Fitting an antibody to the antitoxin YobK

This site on YobK, from Planctomycetia, mixes aspartates and glutamates with exposed aromatic and small residues. A binder must cover the nonpolar surface without stranding the charges. All structures and outcomes here are computed, with no experimental check.

Target: MHSHIDAFPDKQCGAGANDDDIASAETALGIQFPESYRSFLRKVGWGEFSYELLYGLGMDTPDPLGLVRNTLSERHEASPPLPLHFLPVMNDGAGNNYCLDTSRLVSGECPVVFWDHEQGNNQTPDVEAESFDLWLIELLEELLQG

Starting antibody Fv: VH: EVQLQESGPSLVKPSQTLSLTCSVTGDSISRYSSSWIRKFPGNKLEYMGYIRVKGKTYYHPSLKSRISITRDTSKNQYYLQLNSVTTEDTATYYCARGRLEYWGQGTSVTVSS VL: DIVLTQSPATLSVTPGDSVSLSCRASQSVFLYLHWYQQKSHESPRLLIKYASILASGIPSRFSGSGSGTDFTLSINSVETEDFGMYFCQQSNRFYFTFGGGTKLEIK

A model of the two together, with the target as the first chain:
């Protein structure tokens, strides 16, 4: 994951989040973050890779990319409301979110799922990847081809 | 560079089906969402719908009964079909990619007897 | 549907002036508000994404601000190439909607 981030040419990233910022966000959201996402947050905090915007943490995070604000907005202002155990990490540009399903956290990792705003509260979200790092590697590789 | 180009009829009769093609060069449509937008006389823009990277489609509720968006990744093209058109469907039709960062030039369609 | 109301409908300025364009939403769109420019005989061009993030290749004289229901596009020192239509668009709630536009024209 880190080498793929470093090698990506058309990017803007943050300076990284410290462990206190990450712990405060976990407390505010009632979610335990998977280890690969904590590693992303520590390394860069947030990122724009080509035109894809990943939510994150850190003092330099642009307001639209704030992880906590976006998660709370999706829980309390969206229809259908985001489940409390989903952590949105990227909006798809059409009102849907790629989310970490923290209810399925096993050995410090959980799958990335796609939350579809048109499928209602009782949807069975598609699994996009088995972990955040695998998902991000695939995303960055696909963006490099475009 | 990425380019999108709409093609199709400029005149369609009421009750017929409007069929438009978006041809894409400089990138693969299999990697991005593909959208259709139209601009009515009087500068009103309407987002009609899109086809997602994995092929699922999303349509404006007012159009769901008569719209279809499809694609052919081997031709790098995607398509709009709008059934049972009326004069109210007269507009300039645009294809657009992803988060609407790239738009086609637009094609003017008149629905008239 | 979320109605986006843009004001003013027309704004006449001299090159070098600084201007602000308003977009108001009928209900909160949080930060999911985008701005487009459309010049005569051209297709729309993305200027600002997510209320305040400048799109790639857009000059720094453009900026955006706001959240919730009230949003502003600002142009610092308008250039002759900036004249045309400006649209806001929301992507937060079901089915994207666009504002009616603001025409920026030469005085």
């Amino acid at each position: 994951m880190h080498s793929h981030i470093d090698a990506f040419p058309d990017k803007q990233c943050g300076a990284g989040a410290n462990d206190d910022d990450i712990a405060s966000a976990e407390t505010a959201l009632g979610i335990q973050f998977p280890e690969s996402y904590r590693s992303f947050l520590r390394k860069v905090g947030w990122g724009e890779f080509s035109y894809e915007l990943l939510y994150g943490l850190g003092m330099d995070t642009p307001d639209p990319l704030g992880l906590v604000r976006n998660t709370l907005s999706e829980r309390h202002e969206a229809s259908p409301p985001l489940p409390l155990h989903f952590l949105p990490v990227m909006n798809d540009g059409a009102g849907n979110n790629y989310c970490l399903d923290t209810s399925r956290l096993v050995s410090g990792e959980c799958p990335v799922v796609f939350w579809d705003h048109e499928q209602g509260n009782n949807q069975t979200p598609d699994v996009e990847a088995e972990s955040f790092d695998l998902w991000l590697i695939e995303l960055l590789e696909e963006l490099l081809q475009g | 560079e990425v380019q999108l180009q709409e093609s199709g009829p400029s005149l369609v009769k009421p009750s017929q089906t409007l069929s438009l093609t978006c041809s894409v060069t400089g990138d693969s449509i299999s990697r991005y969402s593909s959208s259709w937008i139209r601009k009515f006389p009087g500068n009103k823009l309407e987002y009609m719908g899109y086809i997602r990277v994995k092929g699922k489609t999303y349509y404006h509720p007012s159009l769901k009964s008569r719209i279809s968006i499809t694609r052919d990744t081997s031709k790098n093209q995607y398509y709009l079909q709008l059934n049972s058109v009326t004069t109210e469907d007269t507009a300039t039709y645009y294809c657009a990619r992803g988060r609407l960062e790239y738009w086609g030039q637009g094609t003017s369609v008149t629905v008239s007897s | 549907d979320i109605v986006l109301t843009q004001s003013p409908a027309t704004l006449s300025v001299t090159p070098g002036d600084s201007v602000s364009l308003s977009c108001r939403a009928s209900q909160s769109v949080f930060l999911y508000l985008h701005w487009y420019q459309q010049k005569s005989h051209e297709s729309p061009r993305l200027l600002i994404k997510y209320a305040s993030i400048l799109a790639s290749g857009i000059p720094s004289r453009f900026s955006g601000s706001g959240s919730g229901t009230d949003f502003t596009l600002s142009i610092n020192s308008v250039e002759t190439e900036d004249f045309g239509m400006y649209f806001c668009q929301q992507s937060n709630r079901f089915y994207f909607t666009f504002g009616g536009g603001t025409k920026l024209e030469i005085k």

Numbering is sequential along each chain. Binder residues are marked heavy or light; all others belong to the target. The template is the best design so far.

1. Q: Light Lys49 pairs with Glu48 and touches Leu53; light Phe96 rests on Ala94. Would light K49N + F96Y bind better or worse than the template? A: Worse, by prediction. No reliable pose emerges, so neither the lost charge nor the added hydroxyl can be singled out.

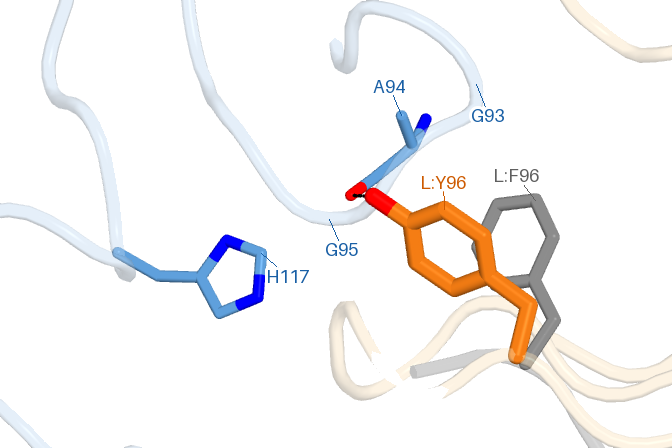
Light F96Y near Ala94 and His117, with the old side chain gray, the new orange and target residues blue. Here and below, any dashes link polar atoms that lie close in one sampled model; the discussion ignores those that don't recur across predictions.

2. Q: Light Tyr32 hydrogen-bonds to Tyr55 and Asn70. Would light Y32K hurt the binder's grip? A: No, the predicted grip improves. Lysine forms a salt bridge with Glu74, which probably outweighs the neutral hydrogen bonds. This mutant becomes the template.

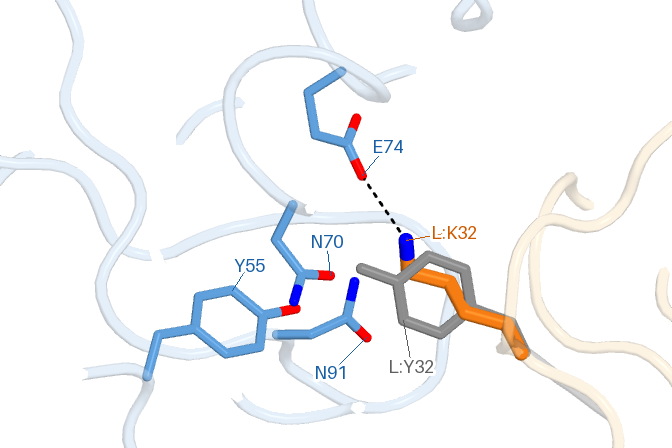
Light Y32K among Tyr55, Asn70 and Glu74.

3. Q: Heavy Arg99 pairs with Glu52, bonds to the Asn91 backbone and touches Asp92 and Gly93. How does heavy R99W affect recognition? A: Predicted recognition suffers. Tryptophan lies against Tyr51 and Gly93 but loses both polar links, suggesting that bulk cannot replace them in this acidic patch.

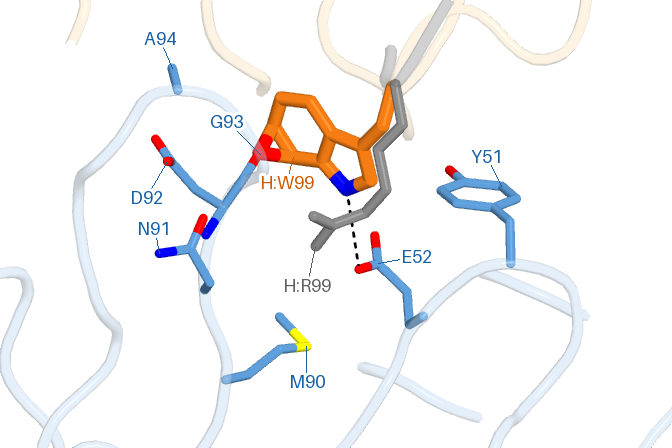
Heavy R99W beside Tyr51, Glu52 and Gly93.

4. Q: Heavy Arg31 bonds to the Glu142 backbone, heavy Tyr32 to Tyr51, heavy Lys56 to Asp116 and heavy Arg99 to Glu52. What happens to binding with heavy R31K + Y32G + K56R + R99H? A: It is predicted to rise, and all four are kept. Heavy Lys31 pairs with Glu142, heavy Gly32 loses contact, and heavy Arg56 holds Asp116 while reaching Gln119. Heavy His99 touches Tyr51 and hydrogen-bonds to Glu52 and the Asp92 backbone. It may combine packing with polarity, but the credit cannot be divided.

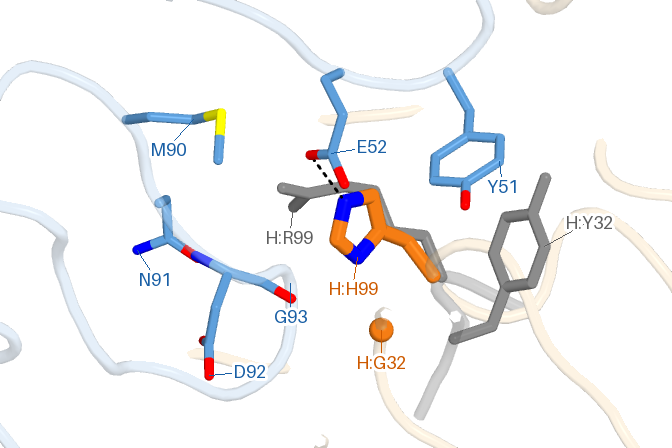
Heavy R99H + Y32G near Tyr51, Glu52 and Asp92.

5. Q: Heavy Tyr58 bonds to Asp116 and touches Glu118; light Phe96 rests on Ala94. Does heavy Y58F + light F96P gain or lose affinity? A: It gains predicted affinity and becomes the template. The pose shifts, with heavy Phe58 against Ala94, His117 and Glu118, and light Pro96 still on Ala94. Nonpolar packing may suffice here, though either mutation could be responsible.

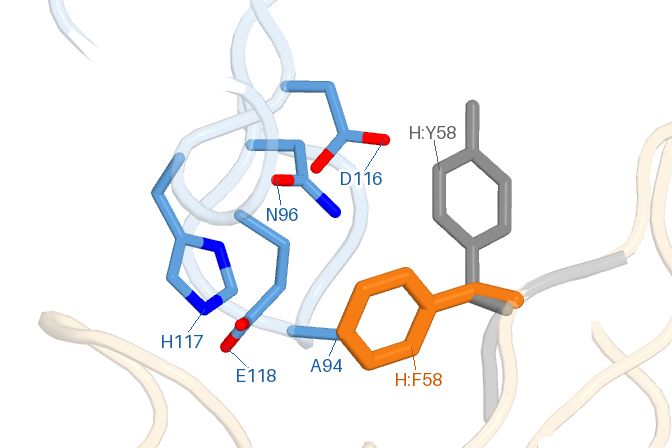
Heavy Y58F near Ala94, Asp116 and Glu118, with the old binder overlaid on the new pose.

6. Q: Heavy Val53 touches Leu139 and Glu142; heavy Gly98 grazes Tyr51. Would heavy V53S + G98H bind better or worse? A: Worse, in the model. Serine makes no lasting contact, histidine presses on Tyr51, and heavy Asp27 loses its bond to that tyrosine. Lost packing or crowding could explain it.

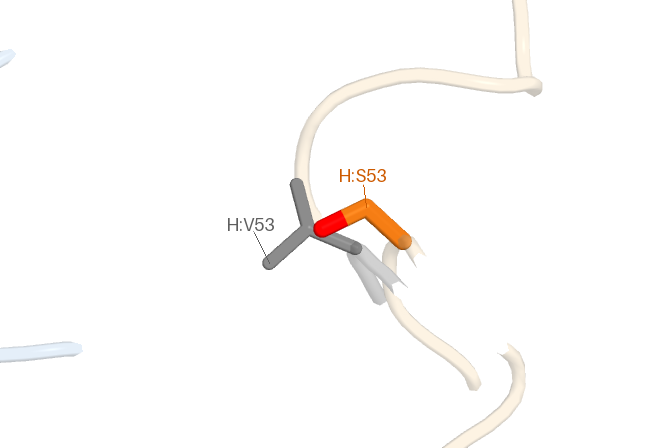
Heavy V53S, with the old binder overlaid on the new pose and no target residue close enough to draw.

7. Q: Heavy His99 bonds to the Tyr51 backbone, and heavy Tyr102 touches that residue. Light Ser28 bonds to Glu77, and light Lys32 now to Asn70. Would heavy H99I + Y102L with light S28K + K32Q hurt the grip? A: Yes, the predicted grip weakens greatly. Heavy Ile99 and light Lys28 only brush their partners, heavy Leu102 loses contact, and light Gln32 bonds to Tyr55. Lost polar links are a plausible cause, though no mutation is isolated.

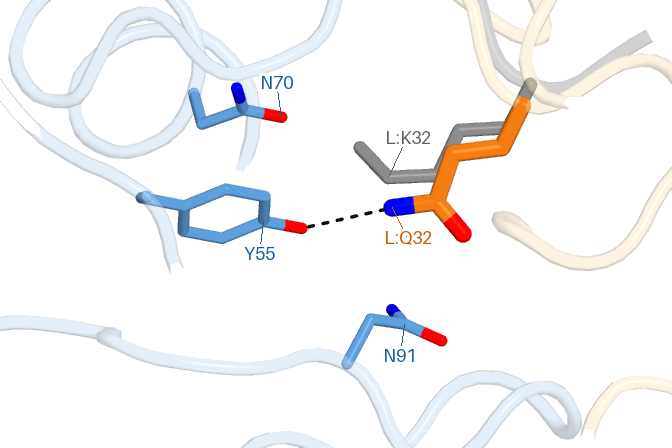
Light K32Q among Tyr55, Asn70 and Asn91.

8. Q: Light Ile53 skims Pro64, and light Asn92 skims Glu74, Asn91 and Gly95. How does light I53M + N92D affect recognition? A: Modelled recognition improves, and both are kept. Methionine settles on Pro64, while aspartate packs against Asn91 and bonds to it through its own backbone. Closer fit at either spot may be the reason.

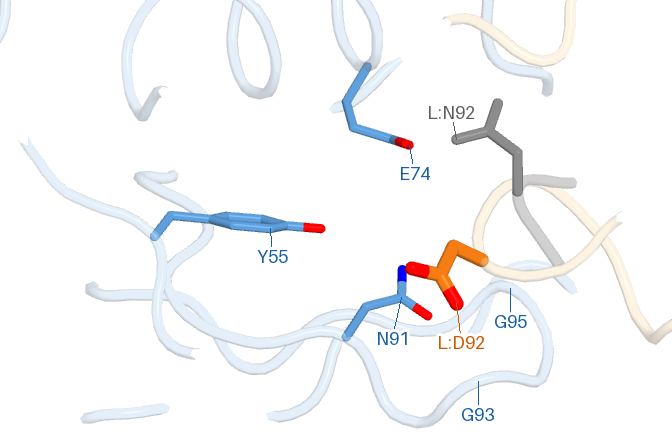
Light N92D near Glu74, Asn91 and Gly95.

9. Q: Heavy Thr57 has no stable contact, and heavy Gly98 grazes Tyr51. What happens to binding with heavy T57I + G98H? A: It is predicted to fall sharply. Isoleucine also stays clear of the target. Histidine bonds to Tyr51 while heavy Asp27 lets go, suggesting competition for that tyrosine.

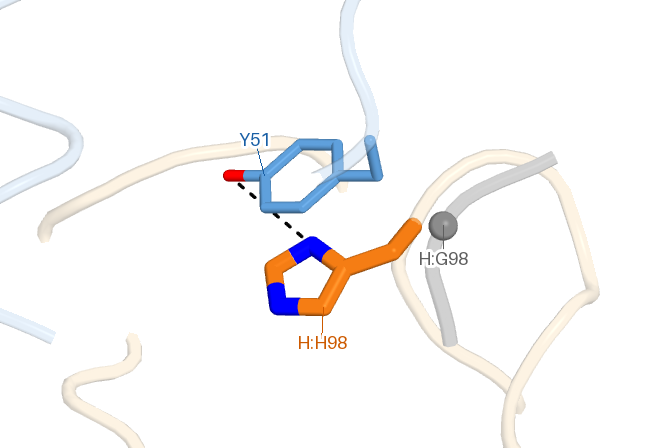
Heavy G98H beside Tyr51.

10. Q: Heavy Arg52 pairs with Glu52, touches Asp92 and bonds to Tyr98; heavy Gly98 grazes Tyr51. Does heavy R52L + G98H gain or lose affinity? A: It loses much predicted affinity. Leucine touches only Phe114, and histidine again meets Tyr51. Either lost charge or added bulk could be costly.

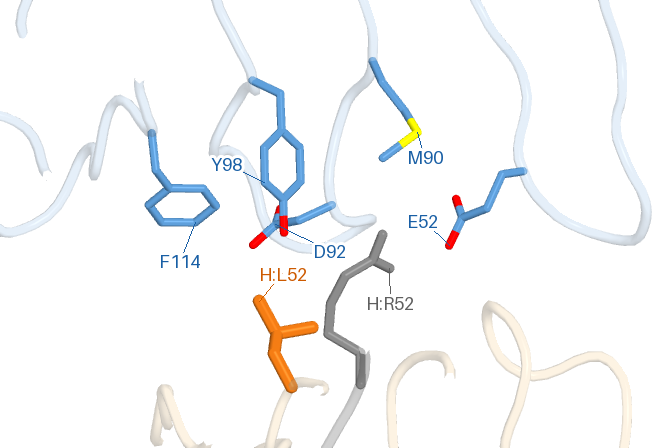
Heavy R52L among Glu52, Asp92, Tyr98 and Phe114.

11. Q: Heavy Gly98 sits just within reach of Tyr51. Would heavy G98H alone bind better or worse? A: Far worse, by prediction. Histidine lies against Tyr51 and, as in every mutant carrying it, heavy Asp27 loses its bond there and heavy Ser28 its bond to the Gln145 backbone. The added side chain probably crowds this region.

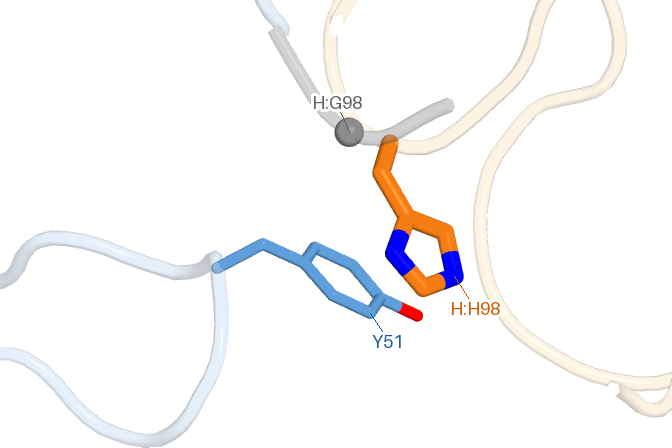
Heavy G98H next to Tyr51.

12. Q: Heavy Arg52 engages Glu52, Asp92 and Tyr98. Would heavy R52L alone hurt the grip? A: Yes, predicted binding weakens severely. Leucine reaches Phe114 but offers neither charge nor hydrogen bonds, which this acidic surface apparently needs.

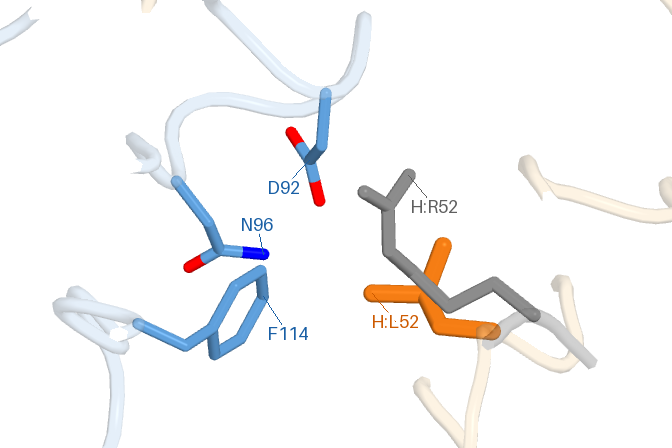
Heavy R52L near Asp92 and Phe114, with the old binder overlaid on the new pose.

13. Q: Heavy Tyr50 bonds to Asp92 and covers it and Ala94. How does heavy Y50H affect recognition? A: Predicted recognition suffers greatly. Histidine hardly meets either residue, and heavy Arg52 loses its salt bridge to Glu52. The shorter side chain probably cannot span the gap.

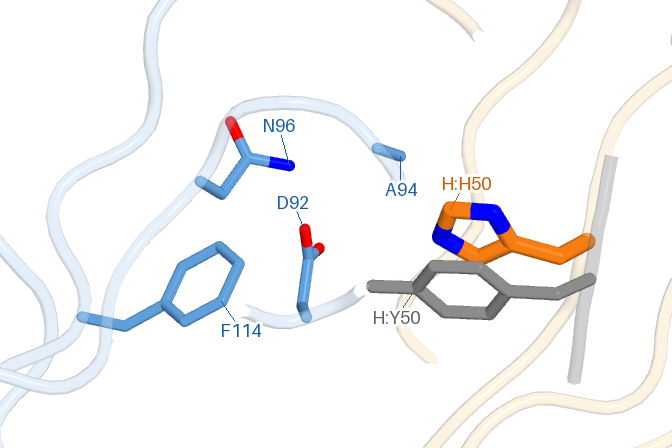
Heavy Y50H near Asp92, Ala94 and Asn96.

14. Q: Light Ala51 has no stable contact; light Tyr95 brushes Ala94, Gly95, His117 and Glu118. What happens to binding with light A51T + Y95P? A: It is predicted to rise, and both are kept. Neither new residue holds the target, so direct contacts do not explain the gain. Proline may shape the loop; elsewhere, heavy Tyr50 gains a bond to Asn96.

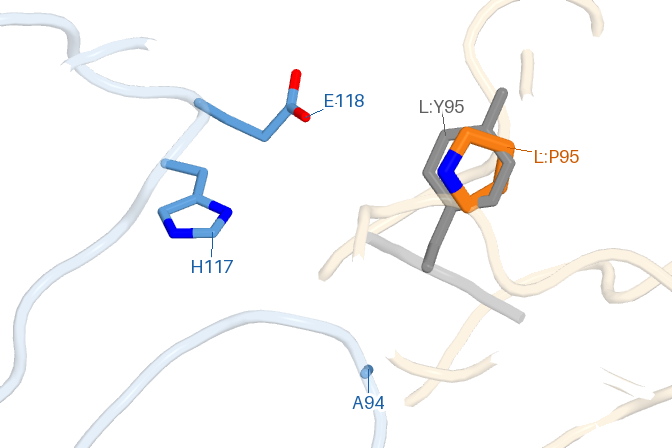
Light Y95P near Ala94, His117 and Glu118.

The best design carries the mutations of mutants 2, 4, 5, 8 and 14. It has a confidently modelled interface and is predicted to bind far better than the start.

Final design: VH: EVQLQESGPSLVKPSQTLSLTCSVTGDSISKGSSSWIRKFPGNKLEYMGYIRVKGRTFYHPSLKSRISITRDTSKNQYYLQLNSVTTEDTATYYCARGHLEYWGQGTSVTVSS VL: DIVLTQSPATLSVTPGDSVSLSCRASQSVFLKLHWYQQKSHESPRLLIKYTSMLASGIPSRFSGSGSGTDFTLSINSVETEDFGMYFCQQSDRFPPTFGGGTKLEIK

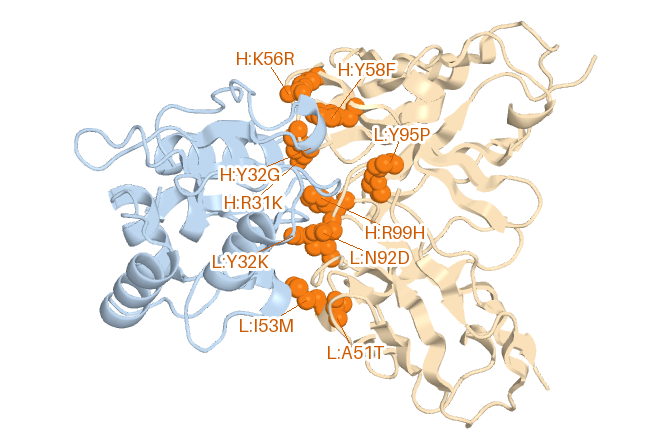
The final complex, with the target pale blue, the binder pale orange and changed side chains as orange spheres.

The predictions favor positive side chains facing the target's acids: light Lys32 at Glu74, light Lys49 at Glu48, heavy Arg52 and Lys54 at Glu128, and heavy Arg56 at Asp116 and Asp126. They also favor hydrogen-bonding rings, with heavy Tyr50 reaching Asp92 and Asn96, and heavy His99 reaching Glu52. Nonpolar packing comes from light Leu31, Tyr50 and Met53 around Pro64, heavy Phe58 on Phe114, and light Pro96 on Ala94.

The clearest evidence comes from single mutations. These favor lysine over tyrosine at light 32, and argue against replacing heavy Gly98 with a bulky residue, stripping the charge from heavy Arg52, shortening heavy Tyr50 or trading the polar links of heavy 99 for bulk.